Interviewer: The target is adenosylcobinamide kinase from Clostridia, possibly a single domain of it: MKLYIGGAYQGQEELARQENPDGEIFERFHETIRGKVQKEGQEALAFAEMFCREHPEAVIVSDEVGSGVVPMAAEDRAFRETVGRVLCVIARNAEQVTRCVCGIGVRIK

The starting binder is a nanobody, numbered sequentially along its chain: QVQLAESGGGLVQAGGSLRLSCAASGRTSSIYLMGWFRQAPGKERDFVAGISVKSGSAYYADSVKGRFTITRDNYKNTLYLQMDSLKPEDTAVYYCKGYLRRSSGYYDDDVWGQGTLVTVSS

Backbone model:
Amino acid sequence: MKLYIGGAYQGQEELARQENPDGEIFERFHETIRGKVQKEGQEALAFAEMFCREHPEAVIVSDEVGSGVVPMAAEDRAFRETVGRVLCVIARNAEQVTRCVCGIGVRIK
Amino acid sequence: QVQLAESGGGLVQAGGSLRLSCAASGRTSSIYLMGWFRQAPGKERDFVAGISVKSGSAYYADSVKGRFTITRDNYKNTLYLQMDSLKPEDTAVYYCKGYLRRSSGYYDDDVWGQGTLVTVSS
Repeated sequence: MKLYIGGAYQGQEELARQENPDGEIFERFHETIRGKVQKEGQEALAFAEMFCREHPEAVIVSDEVGSGVVPMAAEDRAFRETVGRVLCVIARNAEQVTRCVCGIGVRIK
Repeated sequence: QVQLAESGGGLVQAGGSLRLSCAASGRTSSIYLMGWFRQAPGKERDFVAGISVKSGSAYYADSVKGRFTITRDNYKNTLYLQMDSLKPEDTAVYYCKGYLRRSSGYYDDDVWGQGTLVTVSS
């Protein structure tokens, strides 16, 4: 499993496609999690654990939603927190984690 | 596209056992994860157990670990929840959930059953 993360428009999707031309790529994973955000985030975390076991060779691409200014709306804070916790689950299961900054990938795992 | 139908709910005494079923129909090949959720009166819907379709790995909420067992029959496309050592706090409507895979790798479709009531009397 490989994880590519970065701020919005940092090029992580392009980099993931370039480095994994035959890979099973799951783009915009933070948006997949948005539909599962509930109080306490229990569903989203269980989903992440099960997803990692179902797709051991997946290439996951997600925005780092938790970076930057804390949102005022409670829903946006819940989403931000949930994505952060989910990405920790994915990173724990990944053999490689790459952070993309201005189109440049930096291996952080 | 995918329909889920729960069955097997009912009234049972504390310490008893019950087996829930969830029959999946339609485009069942798109299901990659399945789970059970429950909603007690006046409470939010809580995760109970989940299972990966490919690996068969099971996950449990702490409150049911060691008492509940999730399984599936891939041939029949049926999810089961074996509930043992039932407690009054297990009283809830139990919902089956399917997680659907899209061809584009973007996962945003989930399907719910209509629920089956489990009542555990003391």

Where does it sit?

Designer: Mainly against a helical stretch of the target, where Phe47, Met50 and Phe51 form a hydrophobic patch bordered by charged residues such as Lys36, Glu43, Arg53 and Glu54. All three CDR loops and some framework residues take part. Every structure and outcome here is a model's prediction, not a laboratory finding. Each trial is compared with the template, the best design so far.

Interviewer: The first trial is Y99L, in CDR3. How does it fare?

Designer: It ranks far worse. The binder's Tyr99 lies against the target's Lys36 and Phe47 and hydrogen-bonds to Glu43. Leucine has neither ring nor hydroxyl, which may be why the model cannot place the variant reliably.

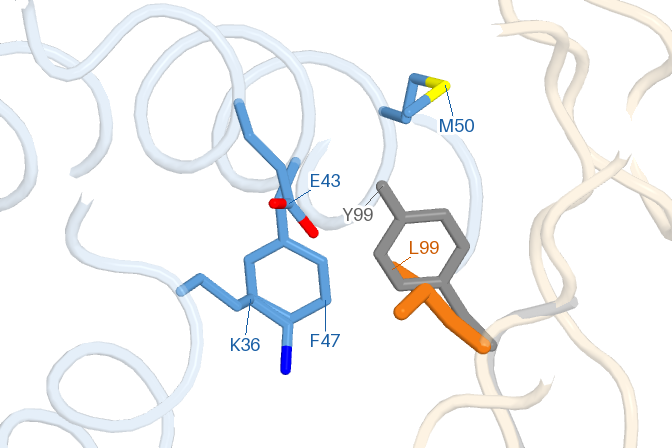
Y99L, with the old side chain in gray, the new one in orange, and the target's Lys36, Glu43, Phe47 and Met50 in blue. Only one of the repeated predictions is pictured each time, with dashes for its possible hydrogen bonds; the text counts only contacts that most of the models share.

Interviewer: What about L33T, in CDR1?

Designer: It is predicted to be harmless, though no gain, so the template stays. Leu33 touches the target's Phe47 and Met50, while the smaller threonine reaches only Met50. The contact with Phe47 appears dispensable.

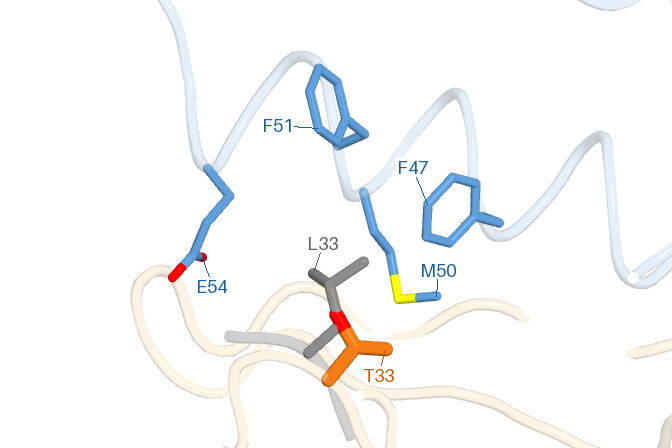
L33T beside the target's Phe47, Met50, Phe51 and Glu54.

Interviewer: And S52H+V53Y, in CDR2?

Designer: The pair ranks worse. Ser52 rests against the target's Glu54, and Val53 makes a backbone hydrogen bond to the same residue. The variant's placement is uncertain. Bulky rings could crowd this close approach, but neither substitution can be singled out.

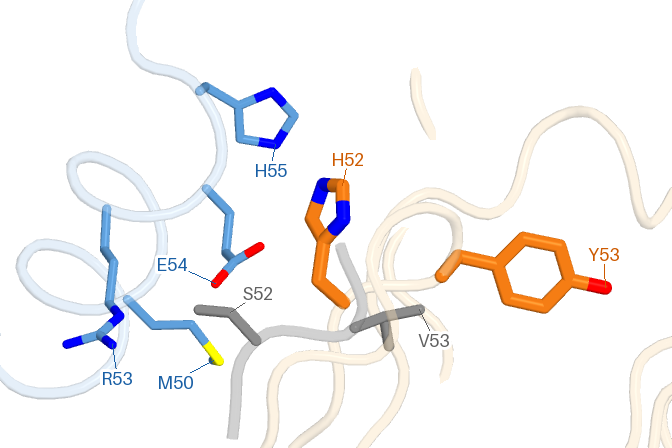
S52H+V53Y near the target's Met50, Arg53, Glu54 and His55.

Interviewer: How does Y99W+Y107T do, both in CDR3?

Designer: It is predicted to be harmful, and no dependable pose emerges. Tryptophan keeps an aromatic ring at 99 but lacks the hydroxyl that suits the target's Glu43. The binder's Tyr107 has no consistent target contact in this template, so I suspect position 99, without being able to separate the two.

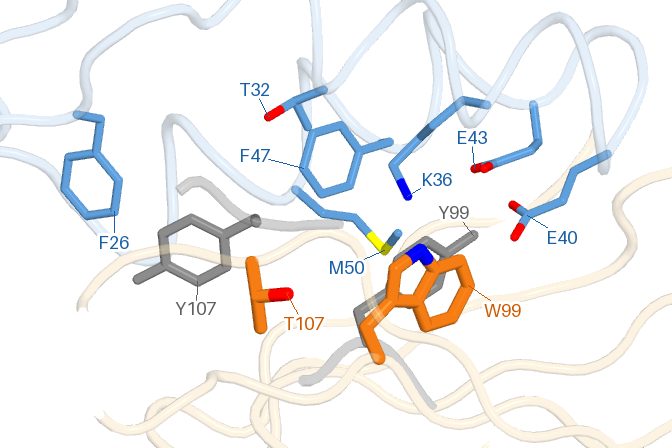
Y99W+Y107T with the target's Phe26, Thr32, Lys36, Glu43 and Phe47.

Interviewer: What happens with L33R?

Designer: The ranking is about level, but the binder docks differently. In place of leucine's contacts with the target's Phe47 and Met50, arginine forms a salt bridge with Glu24 and leans on His55. That doesn't show that a charge fits the original spot, and the template is unchanged.

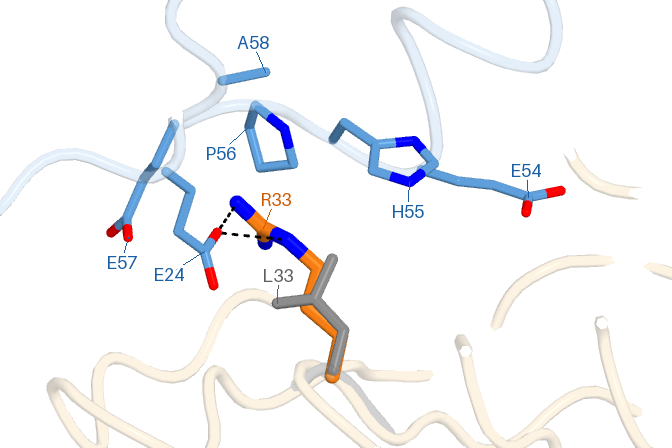
L33R near the target's Glu24, Glu54 and His55, with the old binder laid onto the variant's pose.

Interviewer: And K97I, at the base of CDR3?

Designer: That ranks far worse, with no trustworthy pose. Lys97 forms a salt bridge with the target's Glu43. Isoleucine cannot pair with a carboxylate, so the positive charge probably matters.

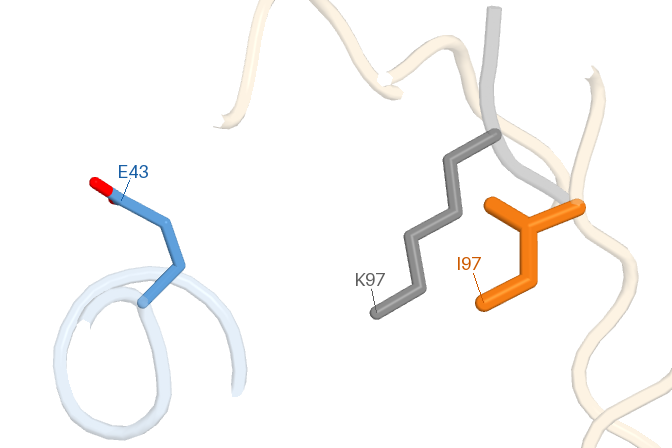
K97I beside the target's Glu43.

Interviewer: What of S52N+D110S, in CDR2 and CDR3?

Designer: Together they are predicted to be very harmful. Ser52, next to the target's Glu54, grows larger. Asp110 gives up a charge that pairs with the target's Lys36 but also sits near the like-charged Glu43. The model settles on no pose, and this trial cannot divide the blame.

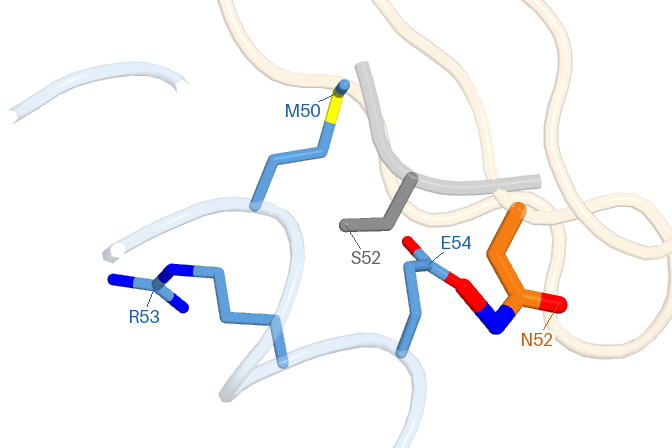
S52N with the target's Met50, Arg53 and Glu54.

Interviewer: How about L33S+Y59I, in CDR1 and CDR2?

Designer: This variant ranks worse, and its position is unresolved. Serine offers less to the hydrophobic patch than Leu33. Tyr59 lies across the target's Glu49, Met50 and Arg53 and hydrogen-bonds to that arginine, which an isoleucine side chain cannot do. Since threonine is tolerated at 33, losing the tyrosine seems the likelier cause.

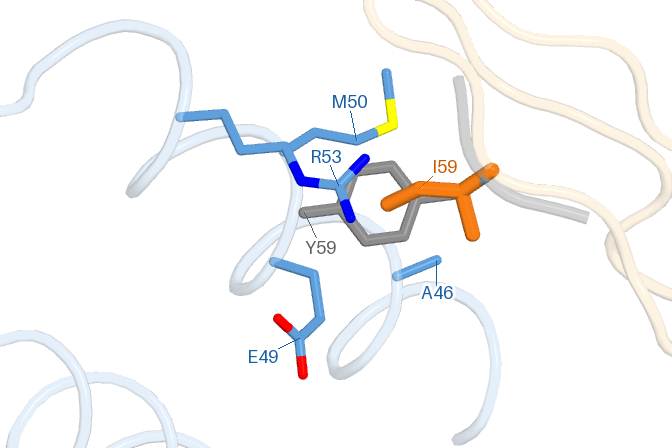
Y59I among the target's Ala46, Glu49, Met50 and Arg53.

Interviewer: And L33N+Y99T?

Designer: Worse again, with no clear docking. Both original side chains touch the target's Phe47, and both replacements are polar. Threonine has a hydroxyl, but is probably too short to reach Glu43 as Tyr99 does. Either substitution could contribute.

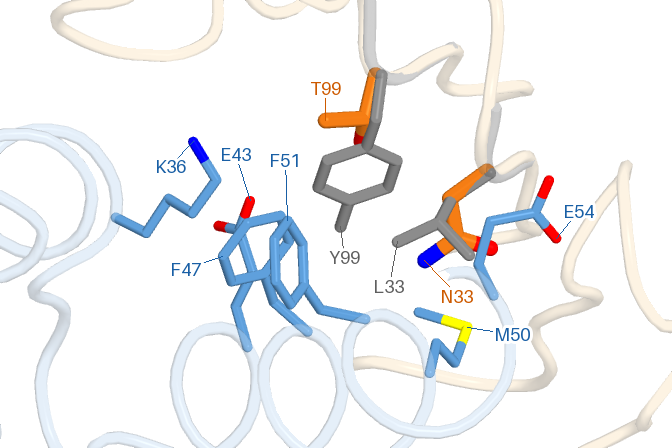
L33N+Y99T near the target's Glu43, Phe47 and Met50, with the variant laid onto the template's pose.

Interviewer: What does S52N do alone?

Designer: It is predicted to be harmful, though less so than when paired with D110S. The model again cannot place the binder with confidence. The space beside the target's Glu54 may suit only a side chain as small as serine, which would also fit the histidine result.

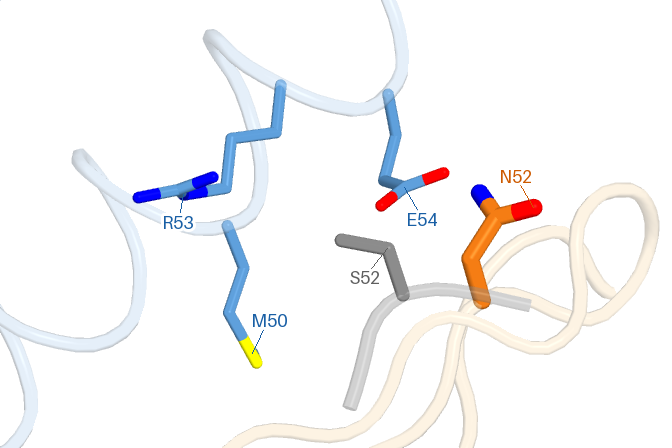
S52N beside the target's Met50, Arg53 and Glu54.

Interviewer: Next is K54R+Y106W, in CDR2 and CDR3.

Designer: It ranks far better and becomes the template. The binder's Arg54 keeps lysine's backbone hydrogen bond and close contact with the target's Glu54, and adds a salt bridge and a hydrogen bond to that glutamate's backbone. Arginine's broad guanidinium group is well suited to such bonding. Trp106 rests on the target's Arg28, as tyrosine did, but with a larger ring. Meanwhile the binder's Tyr32 loses touch with the target's Phe47 and Phe51. The credit belongs to the pair.

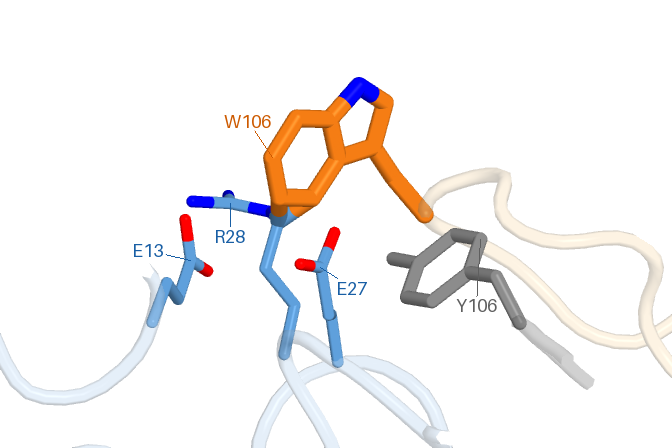
Y106W near the target's Glu13, Glu27 and Arg28, with the old binder laid onto the variant's pose.

Interviewer: On that template, what about L33A?

Designer: It is predicted to be helpful and is carried forward. Leucine here touches the target's Phe47, Met50 and Glu54, and alanine only Met50. But the binder's Tyr32 regains the target's Phe51, and Tyr99 now reaches Met50, so removing bulk may let the neighboring rings settle in. There are costs: Ser52 and Arg54 lose hydrogen bonds to the target's backbone, and Lys97 comes near the target's like-charged Lys36.

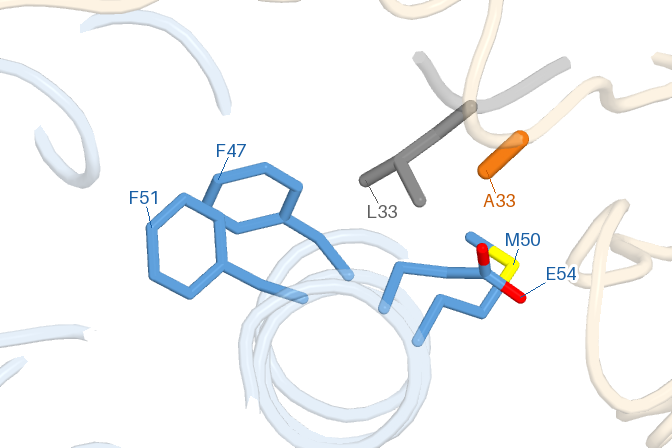
L33A with the target's Phe47, Met50, Phe51 and Glu54.

Interviewer: And Y99T by itself?

Designer: It ranks far worse, leaving the pose in doubt. Tyr99 now covers the target's Phe47 and Met50 while hydrogen-bonding to Glu43. Leucine, tryptophan and threonine each offer only part of tyrosine's chemistry, so the position seems to need both the ring and the hydroxyl at its tip.

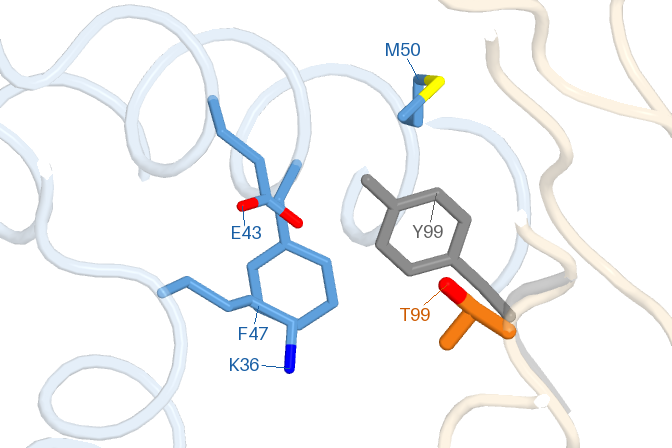
Y99T near the target's Lys36, Glu43, Phe47 and Met50, with the variant laid onto the template's pose.

Interviewer: What does Y59L do?

Designer: The prediction is that it is very harmful, and no reliable complex results. Tyr59 spans the target's Ala46, Glu49 and Met50 and hydrogen-bonds to Arg53. Leucine, like isoleucine earlier, lacks the flat face and the polar tip, so hydrophobicity alone appears insufficient.

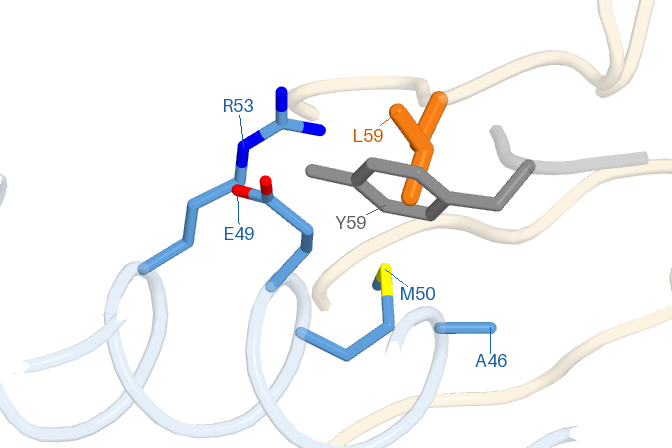
Y59L among the target's Ala46, Glu49, Met50 and Arg53.

Interviewer: How does K97E come out?

Designer: Far worse, with the docking uncertain. Glutamate might in principle complement the target's nearby Lys36, but it replaces the salt bridge to Glu43 with a likely repulsion. Taken with the isoleucine result, this suggests that pairing with Glu43 matters more.

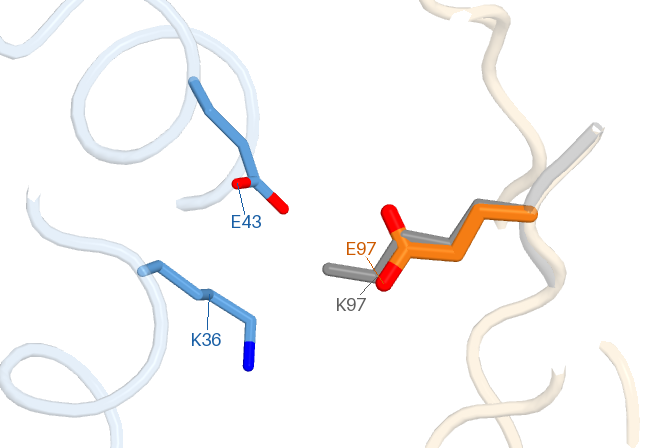
K97E with the target's Lys36 and Glu43.

Interviewer: And I51L+W106Y, in CDR2 and CDR3?

Designer: The ranking hardly moves, so the template stands. Isoleucine and leucine at 51 both only graze the target's Met50. Trp106 touches the target's Arg28 and Glu31, whereas tyrosine keeps just Arg28. Unless the leucine compensates, tryptophan adds little in this setting.

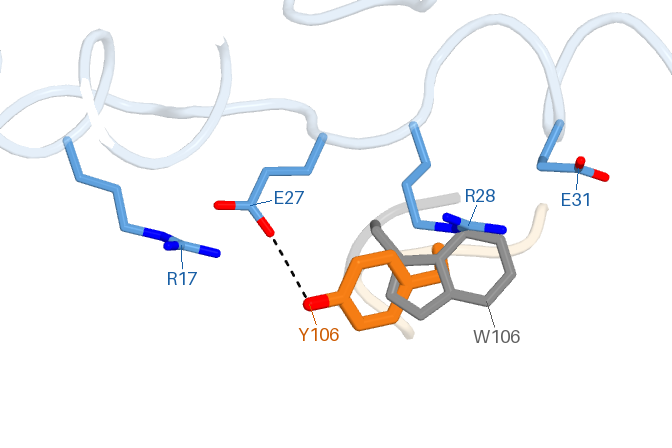
W106Y near the target's Arg17, Glu27, Arg28 and Glu31.

Interviewer: What about D110S alone?

Designer: It ranks better and joins the template. Asp110's salt bridge with the target's Lys36 goes, and serine makes no lasting contact. The gains lie elsewhere in CDR3: Arg102 hydrogen-bonds to the backbone of the target's Ile25, and Tyr107 meets Phe26 and bonds to the backbone of Glu27. The binder's Lys97 is also no longer close to Lys36. Releasing the salt bridge may let the loop find a better seat. The same substitution fared badly alongside S52N on the starting design, so context seems to count.

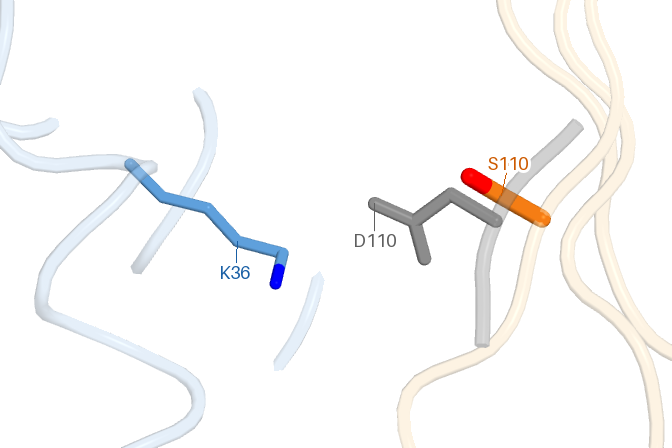
D110S beside the target's Lys36.

Interviewer: And W106Y on this template?

Designer: It is predicted to be harmful, and tryptophan stays. Trp106 now spreads over the target's Arg28, Glu31 and Thr32, while tyrosine merely brushes Thr32. The neighboring Tyr107 loses its hold on the target's Glu27 and its hydrogen bond to the backbone of Phe29, and Lys97 is near Lys36 again. Given the earlier level result, the larger ring may matter chiefly once CDR3 sits this way.

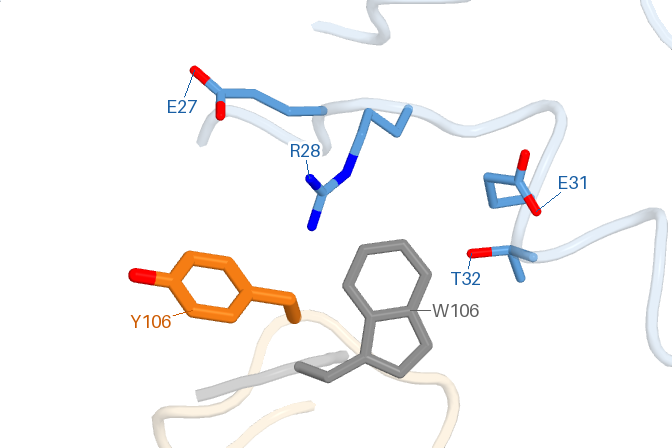
W106Y with the target's Glu27, Arg28, Glu31 and Thr32.

Interviewer: Which design is best overall?

Designer: The one carrying L33A+K54R+Y106W+D110S. It ranks far better than the start, and its interface is predicted with confidence.

Its sequence is: QVQLAESGGGLVQAGGSLRLSCAASGRTSSIYAMGWFRQAPGKERDFVAGISVRSGSAYYADSVKGRFTITRDNYKNTLYLQMDSLKPEDTAVYYCKGYLRRSSGWYDDSVWGQGTLVTVSS

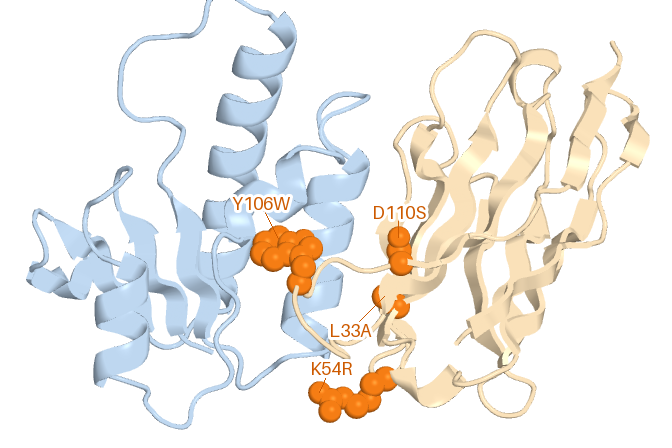
The final complex, with the target in pale blue, the binder in pale orange, and side chains that differ from the start as orange spheres.

Interviewer: So what does this target want from a binder?

Designer: The predictions favor a positive charge at binder position 97 and a tyrosine at 99, both addressing the target's Glu43, with the ring covering Phe47 and Met50. They favor another tyrosine at 59, lying along the helix and bonding to the target's Arg53. Near the target's Glu54, they prefer a small serine at 52, and arginine at 54 has support only as part of a pair. Position 33 tolerates several residues, with alanine beating leucine.

In CDR3, they favor tryptophan at 106 together with serine at 110, a combination that has the binder's Arg102, Trp106 and Tyr107 engaging the target's stretch from Ile25 to Thr32. They disfavor replacing the tyrosines at 59 and 99, enlarging position 52, or removing or reversing the charge at 97.